# Substitutions in a minibinder against a DUF4115 domain-containing protein

The target is a DUF4115 domain-containing protein from the Bacillus cereus group.

Target sequence: VKKAENSPLDTKKEEAKAEEPKKEEPKKEEPKKEEQPAQPTGQQEVKVVGTTGKVSTLEIHNNKTLELEIIAKGTSYVDVKDDAGNEILNTTVQDGQTEKRDVSTAKEVRLNIGNATNVEVKLNGQVVAFPLDPEKELHQRLVIKNQGIEQPAQ

Starting binder sequence: DRILREVKNMIRFMRERLEEVRDLDPVFQEGLRAVDALEKDVEEIEEIEDEEERMELLEEARSMARHMKPEVKKLLAQ

Predicted structure:
Amino acid sequence: VKKAENSPLDTKKEEAKAEEPKKEEPKKEEPKKEEQPAQPTGQQEVKVVGTTGKVSTLEIHNNKTLELEIIAKGTSYVDVKDDAGNEILNTTVQDGQTEKRDVSTAKEVRLNIGNATNVEVKLNGQVVAFPLDPEKELHQRLVIKNQGIEQPAQ
Amino acid sequence: DRILREVKNMIRFMRERLEEVRDLDPVFQEGLRAVDALEKDVEEIEEIEDEEERMELLEEARSMARHMKPEVKKLLAQ
């Protein structure tokens, strides 16, 4: 694994253009320590790599595990497969339904969401915005690449 | 071919039924938007050059339509 030199941000300070290392808390809970620091929250990063058609590719970095959470606020088809084609979830979710799946061992998780306005997606508790505007593109596919802990050596 | 035709038939079935009642309740309009989105997705899938990727996505679209159809039927039975 990498040597927690990720504590500040990056090794080369030169590329640490994000000198605000303390802005890593979207919770803005000043020094208040949450009871569940399961992973290095300040370094976990979800990146949108690109979008082709209705398929958006995302990457999650610096996570030790990966829990996918689908929270329904209305009716939507939801299909989730891993990179081997294993069916993780294939159902219609209804308002008030939440589905959680541990997909830590998958290299890639593919989501097919029938109505993006009716679901929220979280990765390790972090809300992931749909790359395409849900009001304009109700049906979206997400390919989430699980990058895990990257090694600092290159 | 066969998968595409099956998906398009299910889309037509759902659309025709929901269109008849679209103005009776906003929930039917929401259903129509979901059907419209699936139809657009299928059109985009047809344009994918990689045959393997296209067929995989068509199978997913079929699964989606197969799950939506019972939901639409339940909605219409109210």

All structures and outcomes here come from computation, and no affinity was measured.

## Trial 1

The binder received p.Glu56Phe and p.His67Arg, both in helix 3. Glu56 had formed a salt bridge with target Arg110, while His67 lay against target Tyr77 and Thr91 and hydrogen-bonded to Asn90. Predicted affinity fell sharply, and the binder could not be placed reliably. Losing the charge pair or replacing a compact ring with a long cation could each have been responsible.

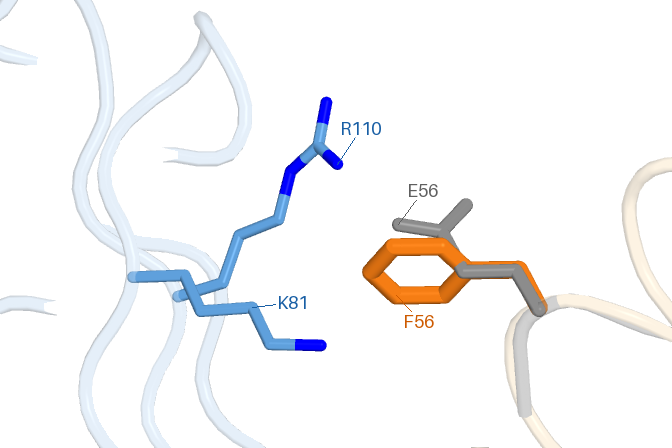
The p.Glu56Phe site with target Lys81 and Arg110, showing the old side chain in gray, the new one in orange and target residues in blue. The close-ups each come from a single predicted structure, whose polar contacts are dashed; only those that persist from model to model count as bonds in the text.

## Trial 2

The substitutions p.Met10Asn in helix 1 and p.Lys73Ile in helix 3 changed two binder residues with no persistent target contact. The predicted effect was positive, and this became the best design so far. Neither new side chain engaged the target, so the contacts left the gain unexplained.

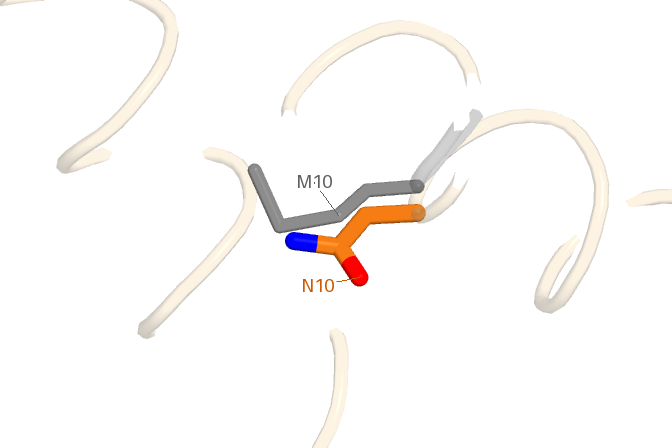
The p.Met10Asn site, with no target residue near enough to draw.

## Trial 3

Here p.Glu20Lys in helix 1 accompanied p.Ser63Asn in helix 3. Binder Glu20 had no regular partner on the target, whereas Ser63 hydrogen-bonded to target Tyr77 and Asn90. Predicted affinity fell. Lys20 stayed out of the interface and Asn63 only grazed Tyr77. Elsewhere, binder Glu44 gained a salt bridge with target Lys54, and binder Glu60 no longer sat near target Asp79. The lost serine hydrogen bonds may have outweighed both benefits, though the charge reversal could also have mattered.

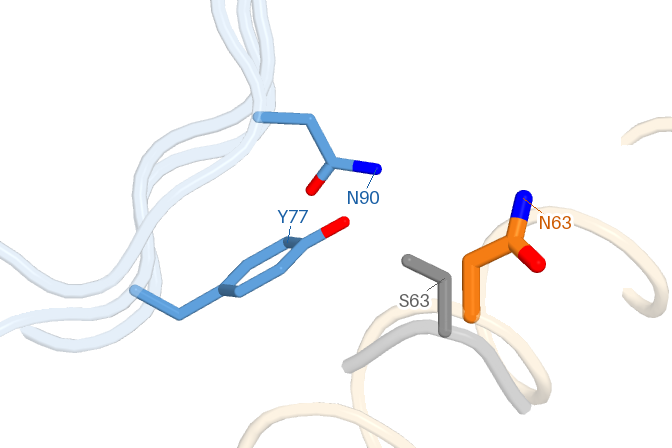
The p.Ser63Asn substitution beside target Tyr77 and Asn90.

## Trial 4

Helix 3 took p.His67Tyr and p.Glu71Asn. Binder His67 had rested on target Tyr77 and Thr91, and Glu71 on target Thr92, with a hydrogen bond to Gln94. The predicted effect was strongly negative, with no dependable binding geometry. Tyrosine may have been too large for the histidine's place, or asparagine too short to reach Gln94.

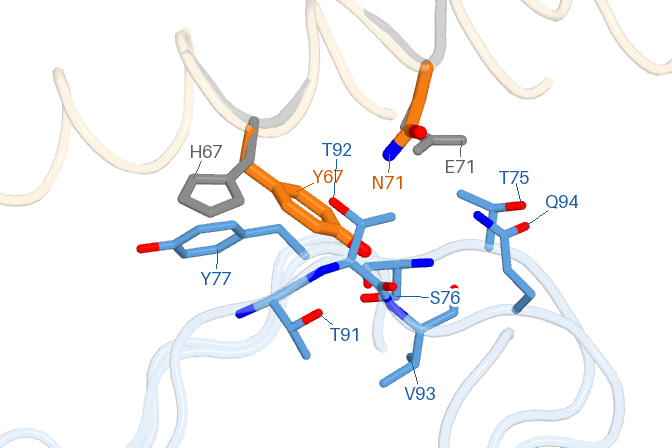
The p.His67Tyr and p.Glu71Asn substitutions with target Thr75 to Tyr77 and Thr91 to Gln94.

## Trial 5

This trial combined p.Glu44Ile in helix 2 with p.Ser63Gln. Binder Glu44 had only brushed target Lys54, while Ser63 made its hydrogen bonds to target Tyr77 and Asn90. Predicted affinity dropped steeply, and the binder's position became uncertain. Glutamine may have crowded a site suited to serine, and isoleucine offered no charge to complement Lys54.

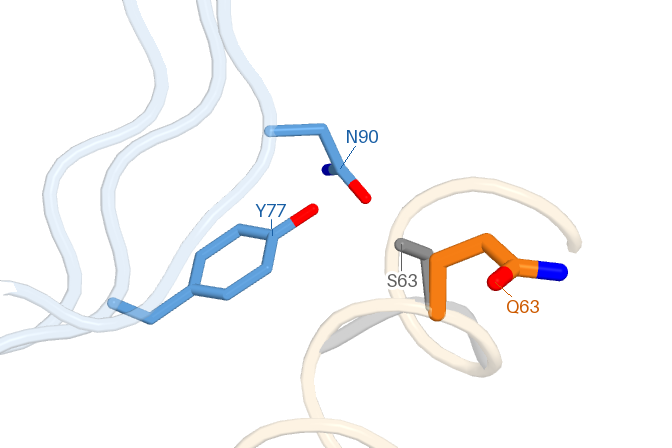
Target Tyr77 and Asn90 around p.Ser63Gln.

## Trial 6

A single substitution, p.Gly31Arg, gave a side chain to a helix 2 position that had no lasting target contact. Predicted affinity rose, and Arg31 joined Asn10 and Ile73 in the best design so far. The arginine lay against Thr75 in a target loop. Binder Glu44 also gained a salt bridge with target Lys54, and the like charges of binder Glu60 and target Asp79 separated. The added contact probably helped, and replacing flexible glycine may have steadied the helix.

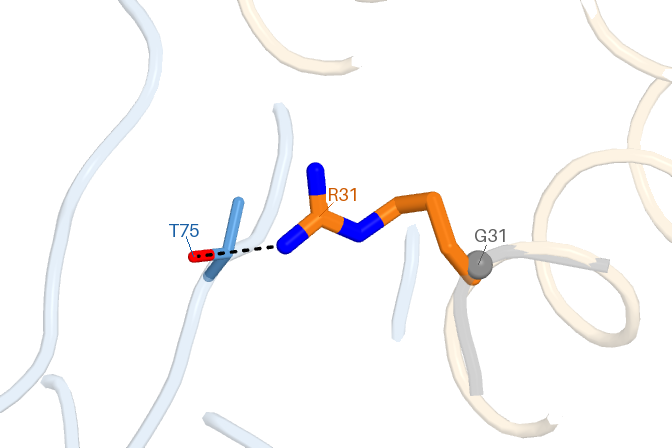
The p.Gly31Arg substitution next to target Thr75.

## Trial 7

Neighbors in helix 3 changed together through p.Ser63Glu and p.Met64Ala. Binder Ser63 had hydrogen-bonded to target Tyr77 and Asn90, and Met64 had nestled among target Tyr77, Gly114 and His139. A large fall in predicted affinity followed. The binder shifted, Glu63 hardly reached Tyr77, and Ala64 kept only its Tyr77 contact. Salt bridges from binder Lys40 to target Glu137 and from binder Glu60 to target Lys81 also disappeared. Lost hydrogen bonds and reduced packing probably both loosened this patch.

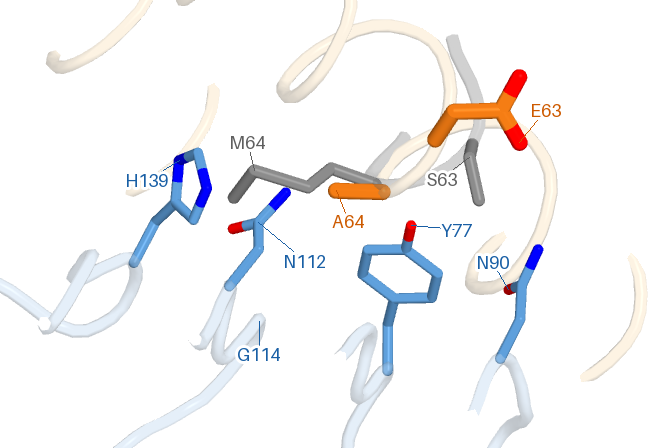
The p.Ser63Glu and p.Met64Ala substitutions among target Tyr77, Asn90, Asn112, Gly114 and His139.

## Trial 8

Next came p.Glu44Gln and p.Met64Phe. Binder Glu44 had been paired with target Lys54, and Met64 sat against target Tyr77, Gly114 and His139. The predicted effect was strongly negative, and no trustworthy arrangement of the complex emerged. Glutamine could not supply the negative charge, and a rigid ring may have fitted poorly where flexible methionine had been. Their contributions could not be separated.

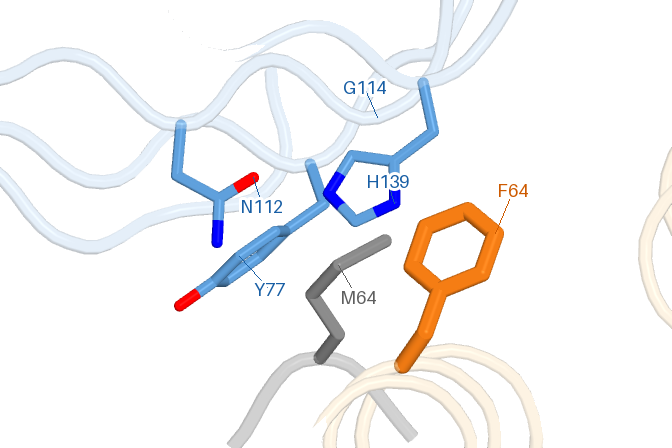
The p.Met64Phe site with target Tyr77, Asn112, Gly114 and His139.

## Trial 9

The binder was given p.His67Phe and, at its C-terminal end, p.Gln78Tyr. His67 had leaned on target Tyr77 and Thr91, while Gln78 had no consistent target contact. Predicted affinity fell a long way, leaving the binding mode unresolved. Position 67 was the likelier cause because it lay in the interface, which suggested that an aromatic ring alone could not replace histidine's size and polarity.

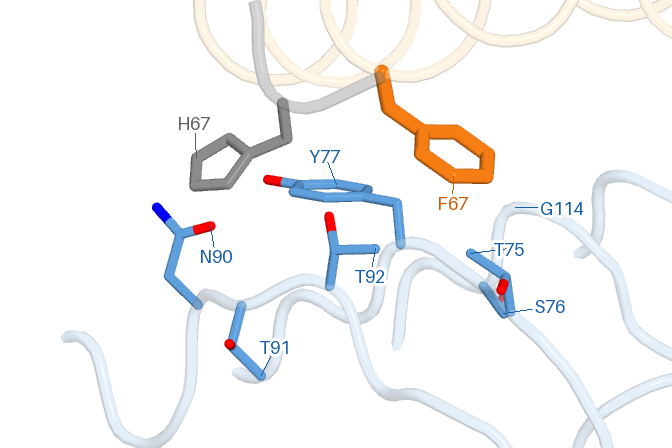
The p.His67Phe substitution with target Thr75 to Tyr77, Asn90 to Thr92, and Gly114.

## Trial 10

Both p.Arg33Lys and p.Glu44Arg lay in helix 2. Binder Arg33 had hydrogen-bonded to the backbone of target Glu135 and rested on Leu138, and Glu44 formed the salt bridge with target Lys54. The predicted effect was severely negative, and the model could not settle the binder's placement. Arg44 would have brought a positive charge toward Lys54, while Lys33 lacked arginine's reach and broad hydrogen-bonding group.

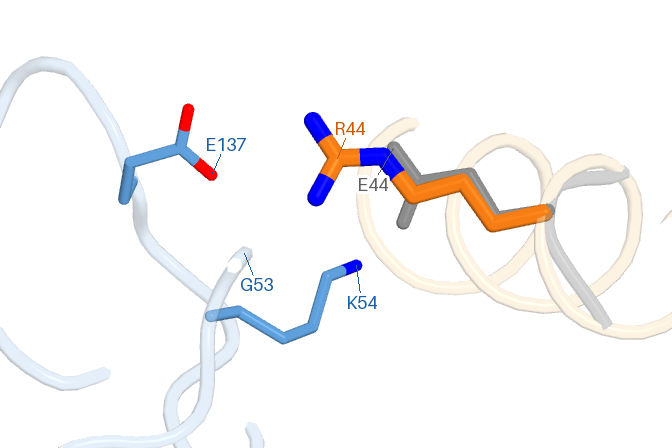
The p.Glu44Arg site with target Gly53, Lys54 and Glu137.

## Trial 11

This trial paired p.Arg33Met with p.Lys74Val in helix 3. Binder Arg33 had engaged the target's Glu135 backbone and Leu138, whereas Lys74 had no stable target partner. Predicted affinity fell sharply, with no credible docking. Methionine might have preserved packing but could not donate the side-chain hydrogen bond. An indirect cost from Val74 was also possible.

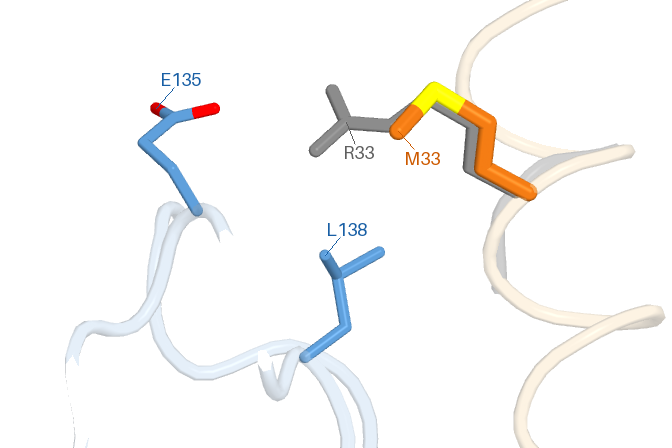
Target Glu135 and Leu138 beside p.Arg33Met.

## Trial 12

The substitutions were p.Asp41His in helix 2 and p.His67Met. Binder Asp41 had touched target Lys54 and His139 and formed salt bridges with Lys54 and Arg141. His67 lay on target Tyr77 and Thr91. The predicted effect was strongly negative, and the binder's orientation was uncertain. The pair removed both an acidic group and the ring at position 67, and either loss might have been costly.

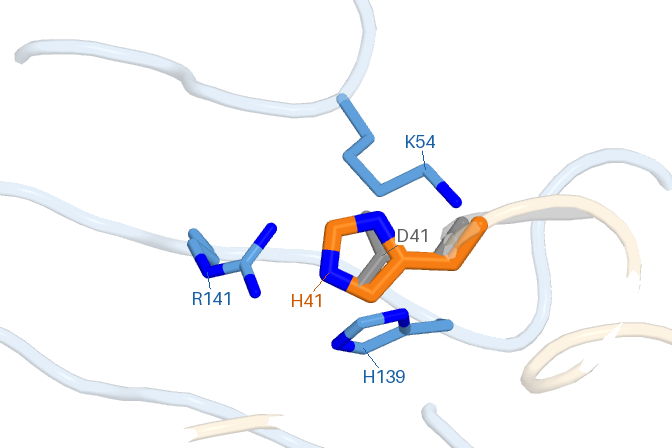
The p.Asp41His substitution with target Lys54, His139 and Arg141.

## Trial 13

On its own, p.Lys74Met replaced a binder lysine that made no sustained target contact. Predicted affinity fell. Methionine made none either, so the contacts offered no explanation. The result did show that position 74 mattered to the prediction, a reason not to blame trial 11 wholly on position 33.

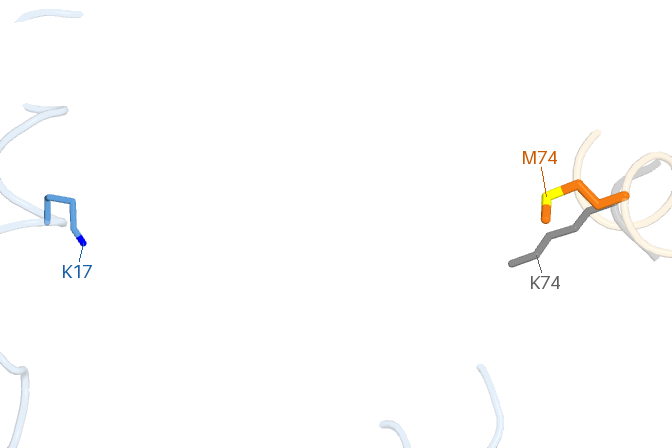
The p.Lys74Met site with target Lys17.

## Trial 14

Here p.Asp41Phe accompanied p.Lys69Val in helix 3. Binder Asp41 had contacted target His139 and paired with Lys54 and Arg141, while Lys69 had no regular target contact. The predicted effect was positive, and both substitutions entered the best design so far. Phe41 packed against His139 and Arg141, and Val69 stayed out of the interface. Binder Glu60 exchanged its salt bridge with target Lys81 for a hydrogen bond to Asn112. An aromatic ring can pack well against histidine and arginine, which may have repaid the lost charge pairs, although Val69 could have contributed. The aspartate was evidently dispensable here, which pointed toward position 67 in trial 12 without clearing His41.

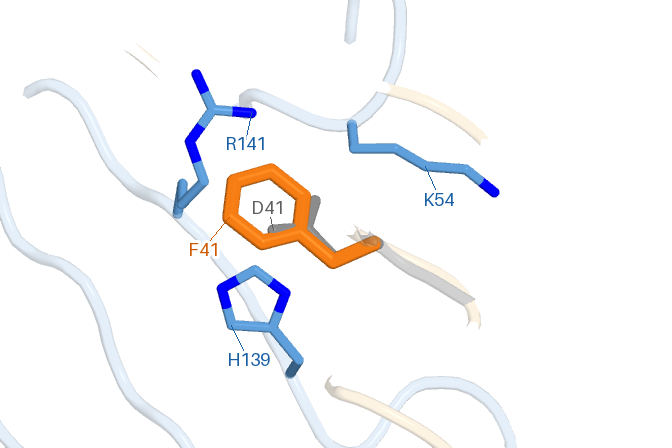
Target Lys54, His139 and Arg141 around p.Asp41Phe.

## Trial 15

The lone substitution p.Glu30His altered a helix 2 residue that hydrogen-bonded to target Asn115 and Asn118. Predicted affinity was essentially unchanged, and Glu30 was retained. His30 bonded to target Asn115 and Thr117, and binder Glu71 gained a contact with target Thr75. One set of polar contacts apparently stood in for another.

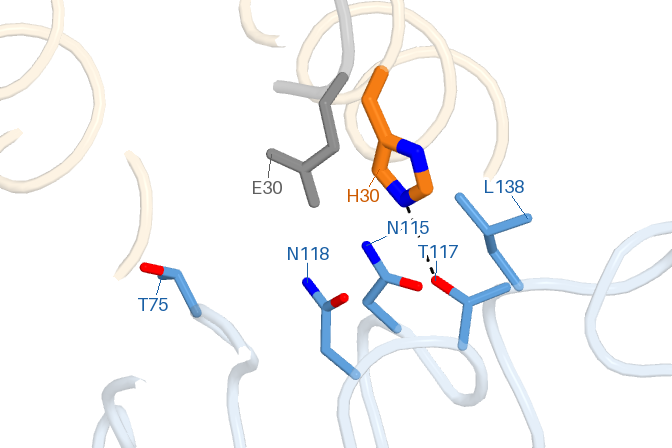
The p.Glu30His substitution with target Thr75, Asn115, Thr117, Asn118 and Leu138.

## Trial 16

The binder took p.Arg33Glu and p.His67Leu. Arg33 by now had a salt bridge with target Glu135, besides its backbone hydrogen bond and Leu138 contact. His67 still rested on target Tyr77 and Thr91. Predicted affinity dropped steeply, and no reliable complex was obtained. Glu33 would have faced a like charge, and leucine lacked histidine's flat, polar ring, so both were plausible causes.

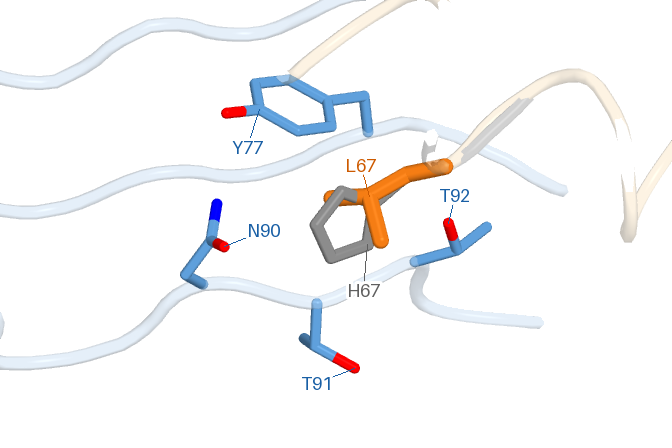
The p.His67Leu site with target Tyr77, Asn90, Thr91 and Thr92.

## Trial 17

With p.Glu30Asn, a shorter, neutral side chain replaced the binder glutamate that bonded to target Asn115 and Asn118. The predicted effect was about neutral, and the best design so far stood. Asn30 kept both partners and added target Thr117, while binder Glu71 again touched target Thr75. This site seemed to accept varied hydrogen-bonding groups without needing a negative charge.

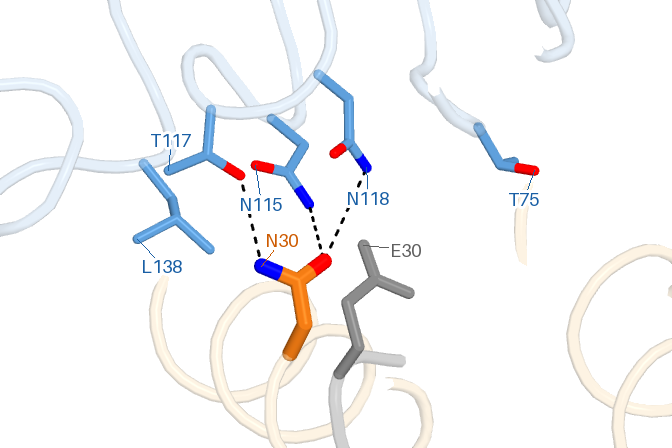
The p.Glu30Asn substitution among target Thr75, Asn115, Thr117, Asn118 and Leu138.

## Trial 18

This trial combined p.Arg31Asn and p.Met64Arg. Binder Arg31 had lain against target Thr75 and hydrogen-bonded to it, and Met64 packed against target Tyr77 and His139. The predicted effect was strongly negative, with the binder's placement in doubt. Asparagine may have fallen short of Thr75, while arginine introduced a charge where a nonpolar side chain had fitted.

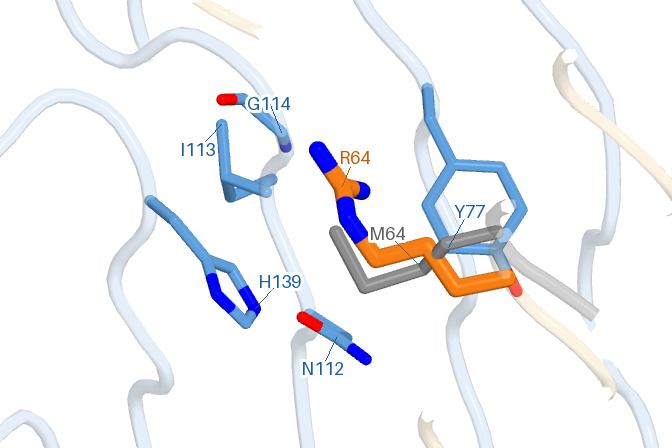
The p.Met64Arg site with target Tyr77, Asn112, Ile113, Gly114 and His139.

## What the predictions favor for this target

The best design overall came from trial 14 and carried p.Met10Asn, p.Gly31Arg, p.Asp41Phe, p.Lys69Val and p.Lys73Ile. Its predicted affinity was far above that of the starting binder, and its interface was modelled with confidence.

Final binder sequence: DRILREVKNNIRFMRERLEEVRDLDPVFQERLRAVDALEKFVEEIEEIEDEEERMELLEEARSMARHMVPEVIKLLAQ

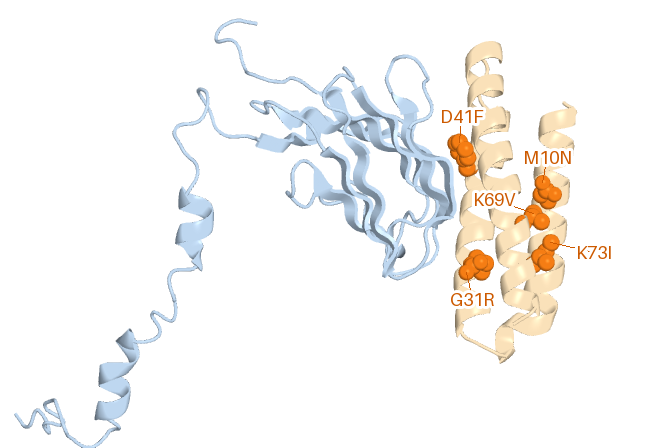
The final complex, with the target in pale blue, the binder in pale orange and side chains that differ from the start as orange spheres.

On binder helix 3, the predictions favored keeping three residues around the target's Tyr77 strand: small, hydrogen-bonding Ser63, flexible, nonpolar Met64, which also reached target His139, and compact, polar His67, which also touched target Thr91. Every variant that changed one of them lost predicted affinity, although each carried two substitutions. Binder Glu60 and Glu71 flanked this patch with hydrogen bonds to target Asn112 and Gln94.

On binder helix 2, the predictions favored long, basic Arg31 at target Thr75, the only substitution shown to help by itself. They also favored Arg33 at target Glu135 and Leu138, aromatic Phe41 against target His139 and Arg141, and acidic Glu44 opposite target Lys54. Binder position 30 was more tolerant, with glutamate, histidine and asparagine all hydrogen-bonding around target Asn115.

The predictions argued against enlarging binder Ser63, replacing Met64 or His67, and removing or reversing the charges at 33 and 44. Positions outside the interface also deserved care, since p.Lys74Met lowered predicted affinity while p.Met10Asn and p.Lys73Ile together raised it.